# Fitting a helical minibinder to a lysine-rich face of DPC56_07235

This site on the UPF0235 protein DPC56_07235, from Methanobacteriales, posed a problem of mixed chemistry. Exposed isoleucines lay among lysines and a few acidic residues, so a binder had to cover hydrophobic surface while leaving the neighboring charges paired or solvated.

Target sequence: MGIREDSDGVLVDIEVSVGSSKFEIGDYNPWRERLEVKVKSPPSKGKANKELIKEFSNIFEKEVKIIHGIKSPYKTLRIKKINKSDFIKKLKLEKVIKRGSA

Starting binder: MKKRKLTEDEKEELWLLFELAELYLEKIGLDDEDIEEFLEDFGKEFIENNGEEIEEYFENRNNIEAVEFFQDAMEEKAKEFYKRKYGQ

Predicted structure:
Amino acid sequence: MGIREDSDGVLVDIEVSVGSSKFEIGDYNPWRERLEVKVKSPPSKGKANKELIKEFSNIFEKEVKIIHGIKSPYKTLRIKKINKSDFIKKLKLEKVIKRGSA
Amino acid sequence: MKKRKLTEDEKEELWLLFELAELYLEKIGLDDEDIEEFLEDFGKEFIENNGEEIEEYFENRNNIEAVEFFQDAMEEKAKEFYKRKYGQ
């Protein structure tokens, strides 16, 4: 349930680690049901939020918002005007997600 | 803001939301000093004039549609405030 869609786009639940040497979208964790994301920003909530929006917007070329968890490492992002299939393909998550379907 | 005072946690959350609103205005070319002044001035006006909407936001944070509606409305008000202050 960490990656889902509706009429407005994709919602993705993430877990953020700060202070990395580079921005990195990691693997989906099926136990935590969250996409692991490493950001370069120091442990400052505002800086991490700005980095997430800028980097996800650059990758998907879509508007990105933080819907939940603006003060928490456990966040939900909205990526507008994209479907779940394209989101999964762009991040190369097919192996992790595909096993759940017949 | 009618009768309910915002907690310190709620004020911090609003400030973080105001900082995100500036990203949508980033392309207008404000430097860092102007951005900080904008956020302070806009934040004060928004809090003074949108008490009911802020209260609804905090009461309905589990509702994604309500959260997105509030964030979209805040962005539009930030654009309008910018035009009033700088955009003659």

Every structure and binding effect described here was computed, not measured. Replacements were always in the binder, and each design was built on and compared with the running best.

## E12V + I64L

E12V + I64L gave a large predicted loss. In helix 1, E12 had formed salt bridges with target K45 and K71, which valine cannot do. In helix 4, I64 had rested on target L11 and I67. No reliable complex emerged to show which change mattered.

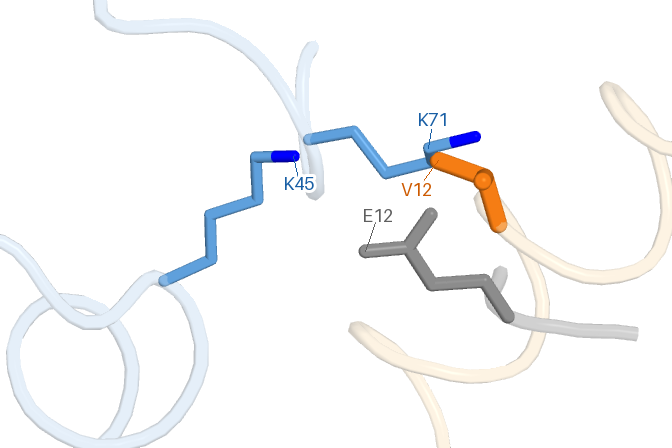
E12V overlaid on the earlier pose, with the old side chain gray, the new one orange, and target K45 and K71 blue. Here and below, any dashes link polar atoms that lie close in one sampled model; the discussion ignores those that don't recur across predictions.

## N62Y + E75D

N62Y + E75D was computed to be strongly unfavorable, leaving the binder's placement uncertain. Loop residue N62 had only grazed target H68, while E75 in helix 4 paired with target K65. Tyrosine may have crowded the loop, or aspartate fallen short of the lysine.

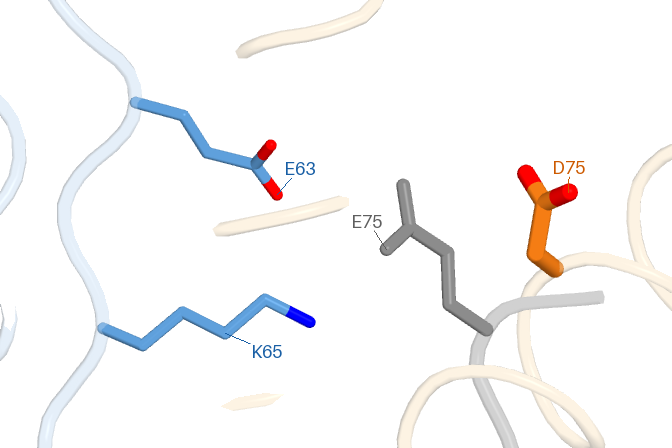
E75D on the earlier pose, beside target E63 and K65.

## L30M + I64V

L30M + I64V brought a predicted gain and became the running best. Loop position 30 made no lasting target contact either way, and the smaller V64 still met target L11 and I67. Binder D72 lost its bridge to target K80. These contacts did not explain the gain.

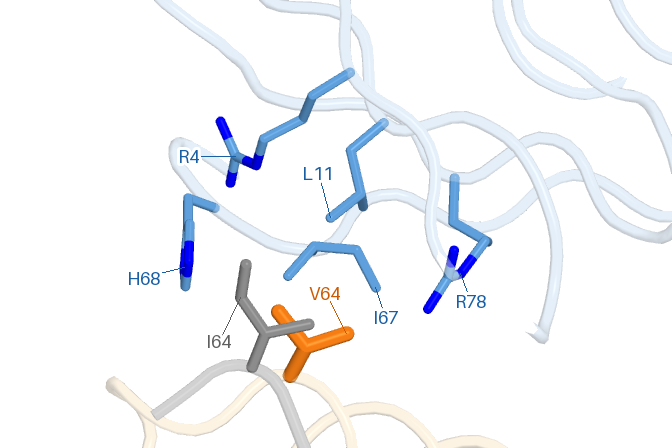
I64V among target L11, I67, H68 and R78.

## D9Y + R61V + Q71W

A large predicted loss followed D9Y + R61V + Q71W, with no dependable pose. D9 in helix 1 had paired with target K71, loop residue R61 had brushed target H68, and Q71 in helix 4 had hydrogen-bonded to the backbone of target I66. Bulky tryptophan may not have fitted against that strand.

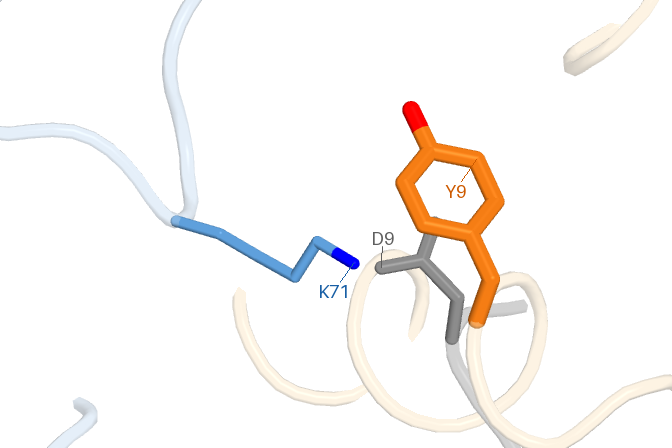
D9Y on the earlier pose, beside target K71.

## E19L + L23D + V67L

E19L + L23D + V67L was computed to be highly unfavorable and could not be placed reliably. In helix 1, E19 had been peripheral, but L23 had lain against target K50, I53 and K54. V67 in helix 4 had covered target I67. Putting a carboxylate against target I53 was one plausible cost.

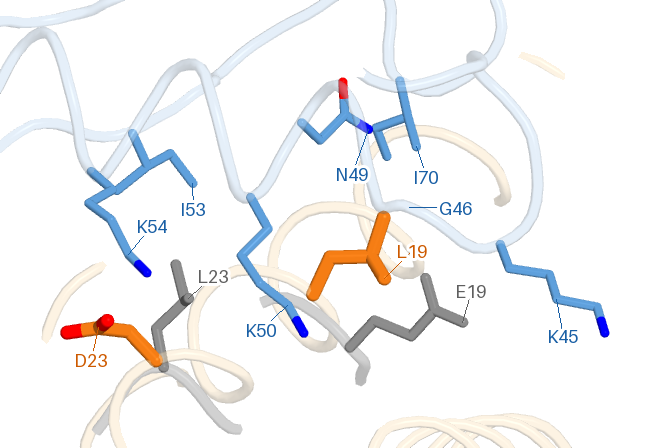
L23D and E19L near target G46, K50, I53 and K54.

## D9Y + L23Y

D9Y + L23Y produced a predicted loss. Y9 kept the backbone hydrogen bond to target K71 but traded the salt bridge for packing. Y23 retained target I53 and K54 but lost K50, and binder E26 lost its bridge to target K54, perhaps displaced by the ring.

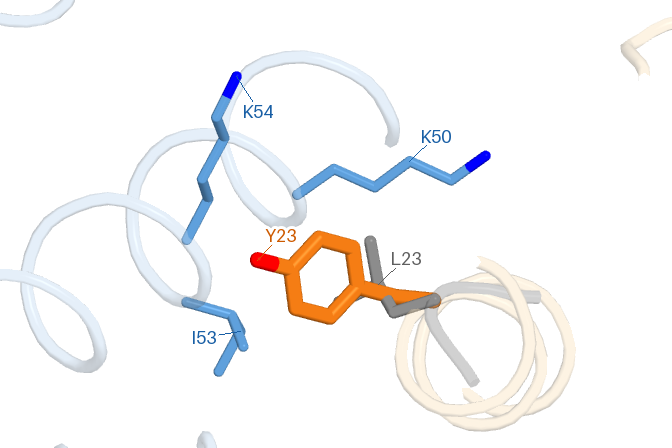
L23Y with target K50, I53 and K54.

## D9E + V67D + D72E

D9E + V67D + D72E led to a large predicted loss and an unresolved complex. D9 and helix 4's D72, partners of target K71 and K65 respectively, were lengthened but stayed acidic. V67D seemed the harsher replacement, putting charge where valine had covered target I67.

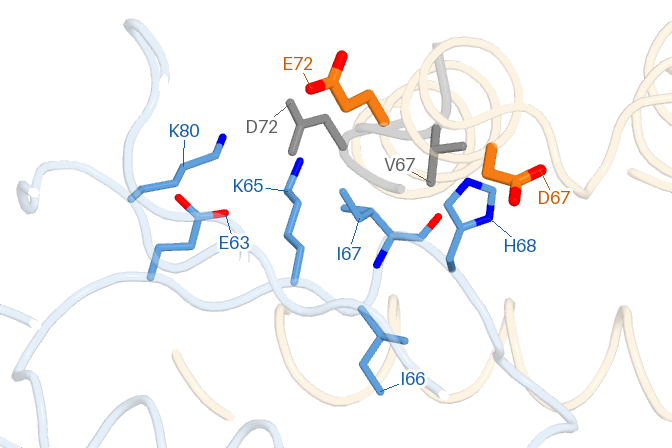
V67D and D72E near target E63, K65 and I67.

## L20D + E22G

L20D + E22G was computed to be very unfavorable, with no trustworthy pose. L20 had touched target I53 and I70, and E22 had bridged to target K50. Aspartate suits isoleucines poorly, while glycine removed a charge and may have loosened helix 1.

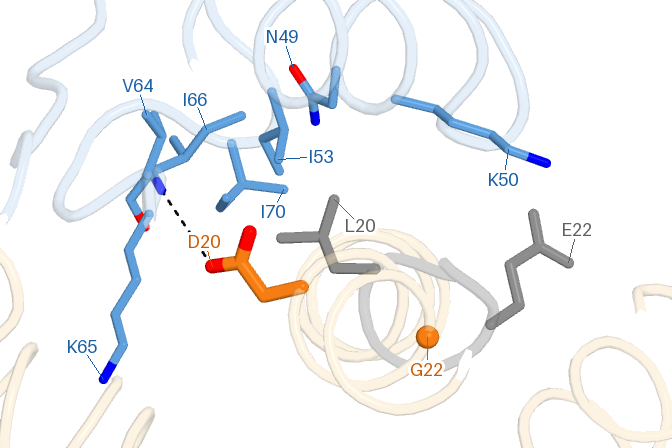
L20D and E22G near target K50, I53 and I70.

## E19D + E68R

With E19D + E68R, the predicted loss was large and the placement uncertain. E19 had only skimmed target G46 and K50, whereas E68 in helix 4 had lain on target K65 and I67 and paired with R78. Arginine probably turned that attraction into repulsion.

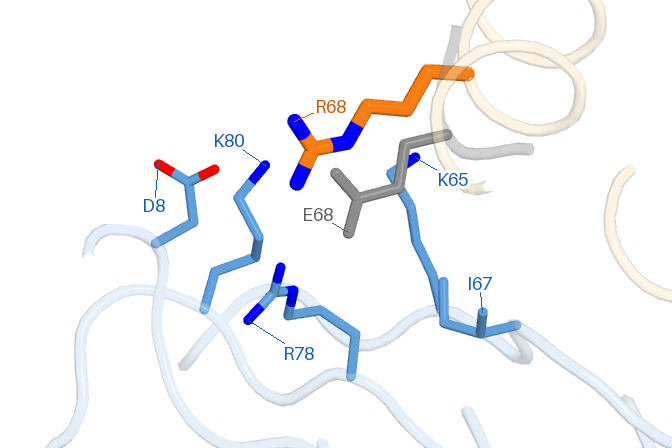
E68R on the earlier pose, near target D8, K65, I67 and R78.

## D9Y + E75K

D9Y + E75K was computed to be roughly neutral and was not kept. Y9 leaned on target K71 without the former hydrogen bond or salt bridge. K75 turned a like-charge approach to target E63 into an ion pair. The effects may have cancelled, or both been small.

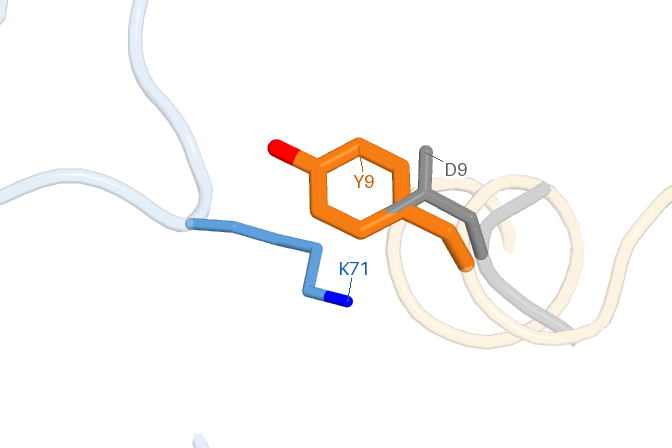
D9Y beside target K71.

## E19R + R61P + D72H

E19R + R61P + D72H incurred a large predicted loss, without a credible complex. Both E19 and R61 had made only glancing contact, but arginine near target K50 could be repelled and proline could distort the loop. Histidine also removed the D72 charge that had paired with target K65.

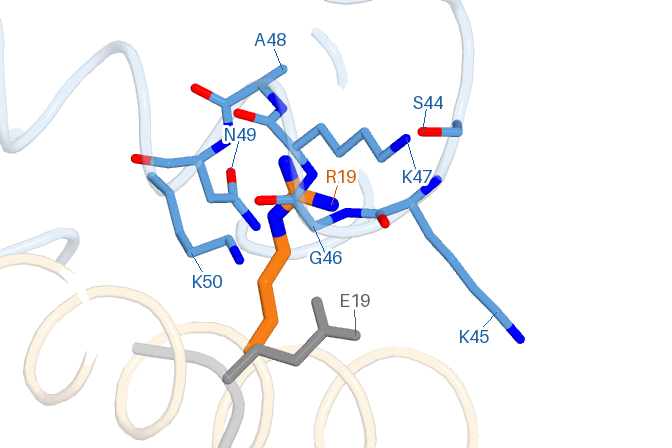
E19R on the earlier pose, near target K45, G46 and K50.

## D9N + E12D + E26K

D9N + E12D + E26K was computed to be strongly unfavorable, and no pose was convincing. D9 and E26 had bridged to target K71 and K54, and E12 had rested on target K71. A less acidic helix 1 probably suited these lysines less well.

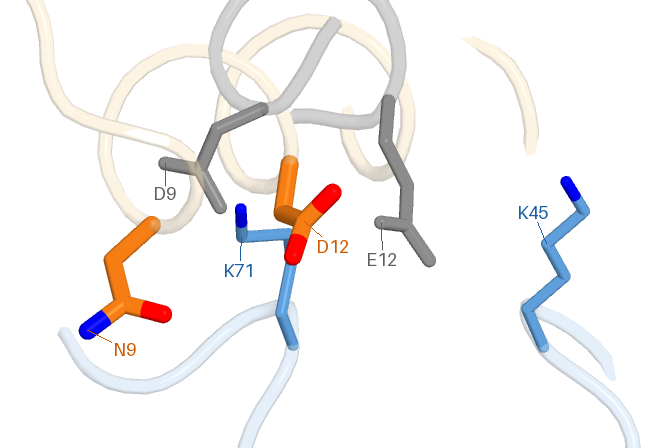
E12D and D9N on the earlier pose, beside target K45 and K71.

## N62E + N63D

N62E + N63D yielded a predicted gain and was carried forward. Where N62 had scarcely reached target H68, E62 made a backbone hydrogen bond to it. Position 63 stayed off the interface. A shifted loop or extra negative charge may have helped.

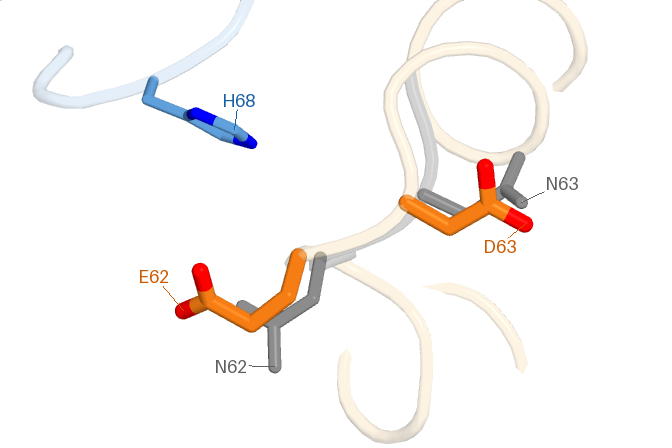
N62E and N63D near target H68.

## E13F + L23Q

E13F + L23Q resulted in a large predicted loss and no settled pose. E13 in helix 1 had lain against target I70 and K71, and L23 against target K50, I53 and K54. Phenylalanine may have been too bulky, or glutamine too polar.

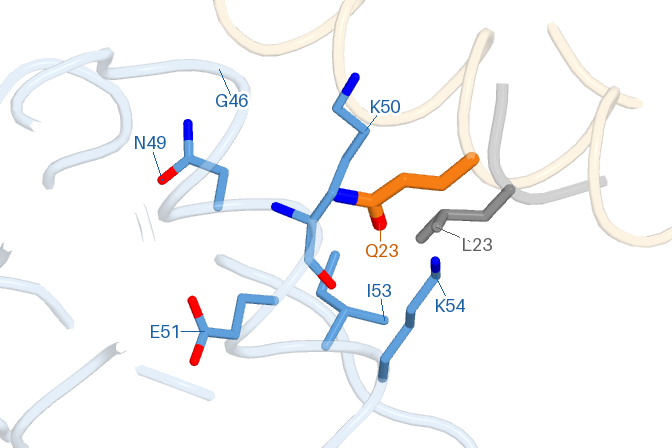
L23Q on the earlier pose, near target K50, I53 and K54.

## L20I + L23W

L20I + L23W was computed to be unfavorable. I20 kept target I53 and exchanged N49 for I66 and I70. W23 held target I53 but lost K50 and K54, although binder E19 now reached that K50. Side-chain shape apparently mattered as well as hydrophobicity.

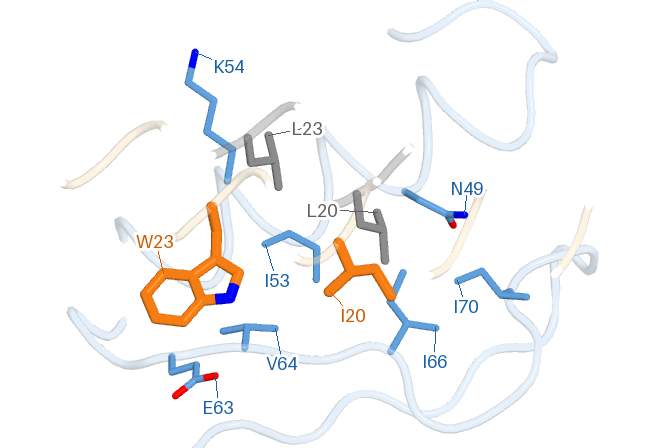
L23W and L20I among target N49, I53, K54, I66 and I70.

## L20S + E62L

For L20S + E62L, the predicted loss was large and the complex poorly defined. Small, polar serine probably could not replace leucine against target N49 and I53. L62 may also have disturbed the loop's backbone bond to target H68.

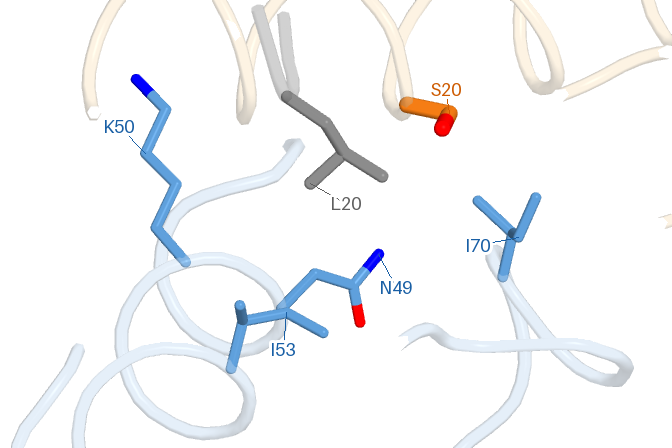
L20S near target N49, K50, I53 and I70.

## L16M + V64D

L16M + V64D was computed to be highly unfavorable. M16 in helix 1 kept leucine's contacts with target K45, I70 and K71. D64 stayed on target I67 and hydrogen-bonded to H68 but left L11, while binder E62 lost its own bond to that histidine. Charge on a hydrophobic patch seemed the likelier cost.

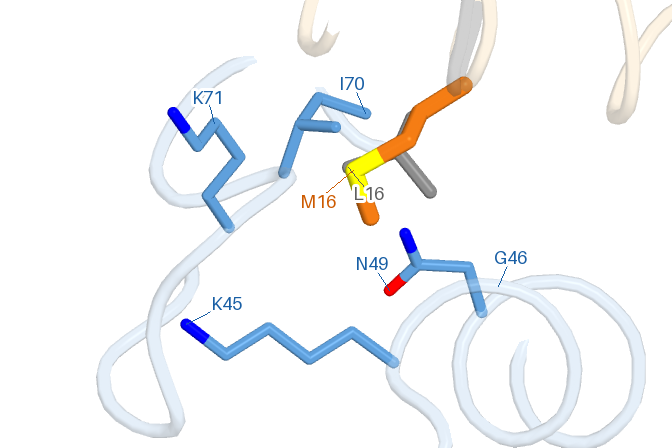
L16M with target K45, I70 and K71.

## A21L + D31S + E65K

A21L + D31S + E65K gave a predicted gain and was kept. Positions 21 and 31 made no persistent target contact. In helix 4, E65 had sat near like-charged target D8, whereas the new lysine bridged to target D6 and D8, despite nearby R78. This charge reversal plausibly helped, though it was never tested alone. Binder L20 also took up packing on target K50 as binder E22 gave it up.

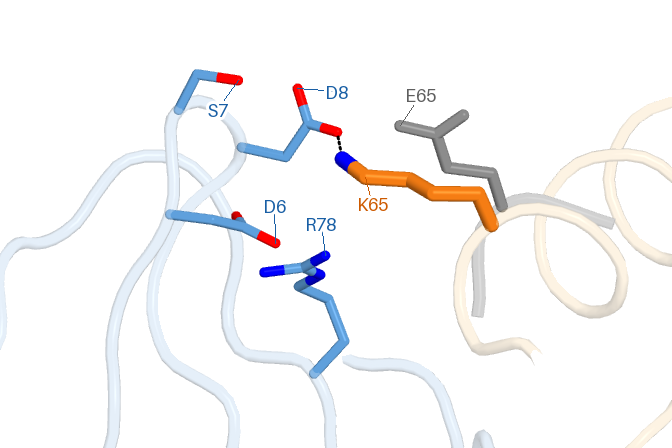
E65K with target D6, S7, D8 and R78.

## The final design and what this target wants

The overall best combined A21L + L30M + D31S + N62E + N63D + I64V + E65K, a large predicted gain over the start.

Final binder: MKKRKLTEDEKEELWLLFELLELYLEKIGMSDEDIEEFLEDFGKEFIENNGEEIEEYFENREDVKAVEFFQDAMEEKAKEFYKRKYGQ

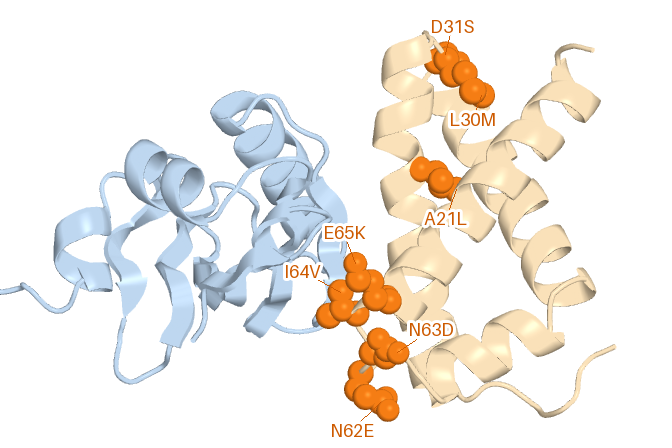
The final complex, with the target pale blue, the binder pale orange, and side chains changed from the start as orange spheres.

The predictions favored an aliphatic core. Binder L16, L17, L20 and L23 covered target I53, I70 and adjacent lysine stems, while binder V64 and V67 covered the target's L11 and I67 patch. Hydrogen bonds tied binder Q71 to the target's I66 backbone, and the binder's loop backbone, finally at R61, to target H68.

Around that core, they favored locally matched charges. Binder acids at 9, 12, 22 and 26 met target K71, K45, K50 and K54 respectively, the acid at 68 met target R78, and those at 72 and 75 met target K65. Binder position 65, facing target D6 and D8, appeared to prefer lysine, and positions 9 and 75 tolerated a joint change to tyrosine and lysine.

Because replacements always came in groups, individual blame remained an inference. With that caveat, the predictions favored avoiding polar or acidic side chains at binder positions 20, 23, 64 and 67, aromatic rings at 23, and positive charges at 19, 26 or 68, opposite the target's own.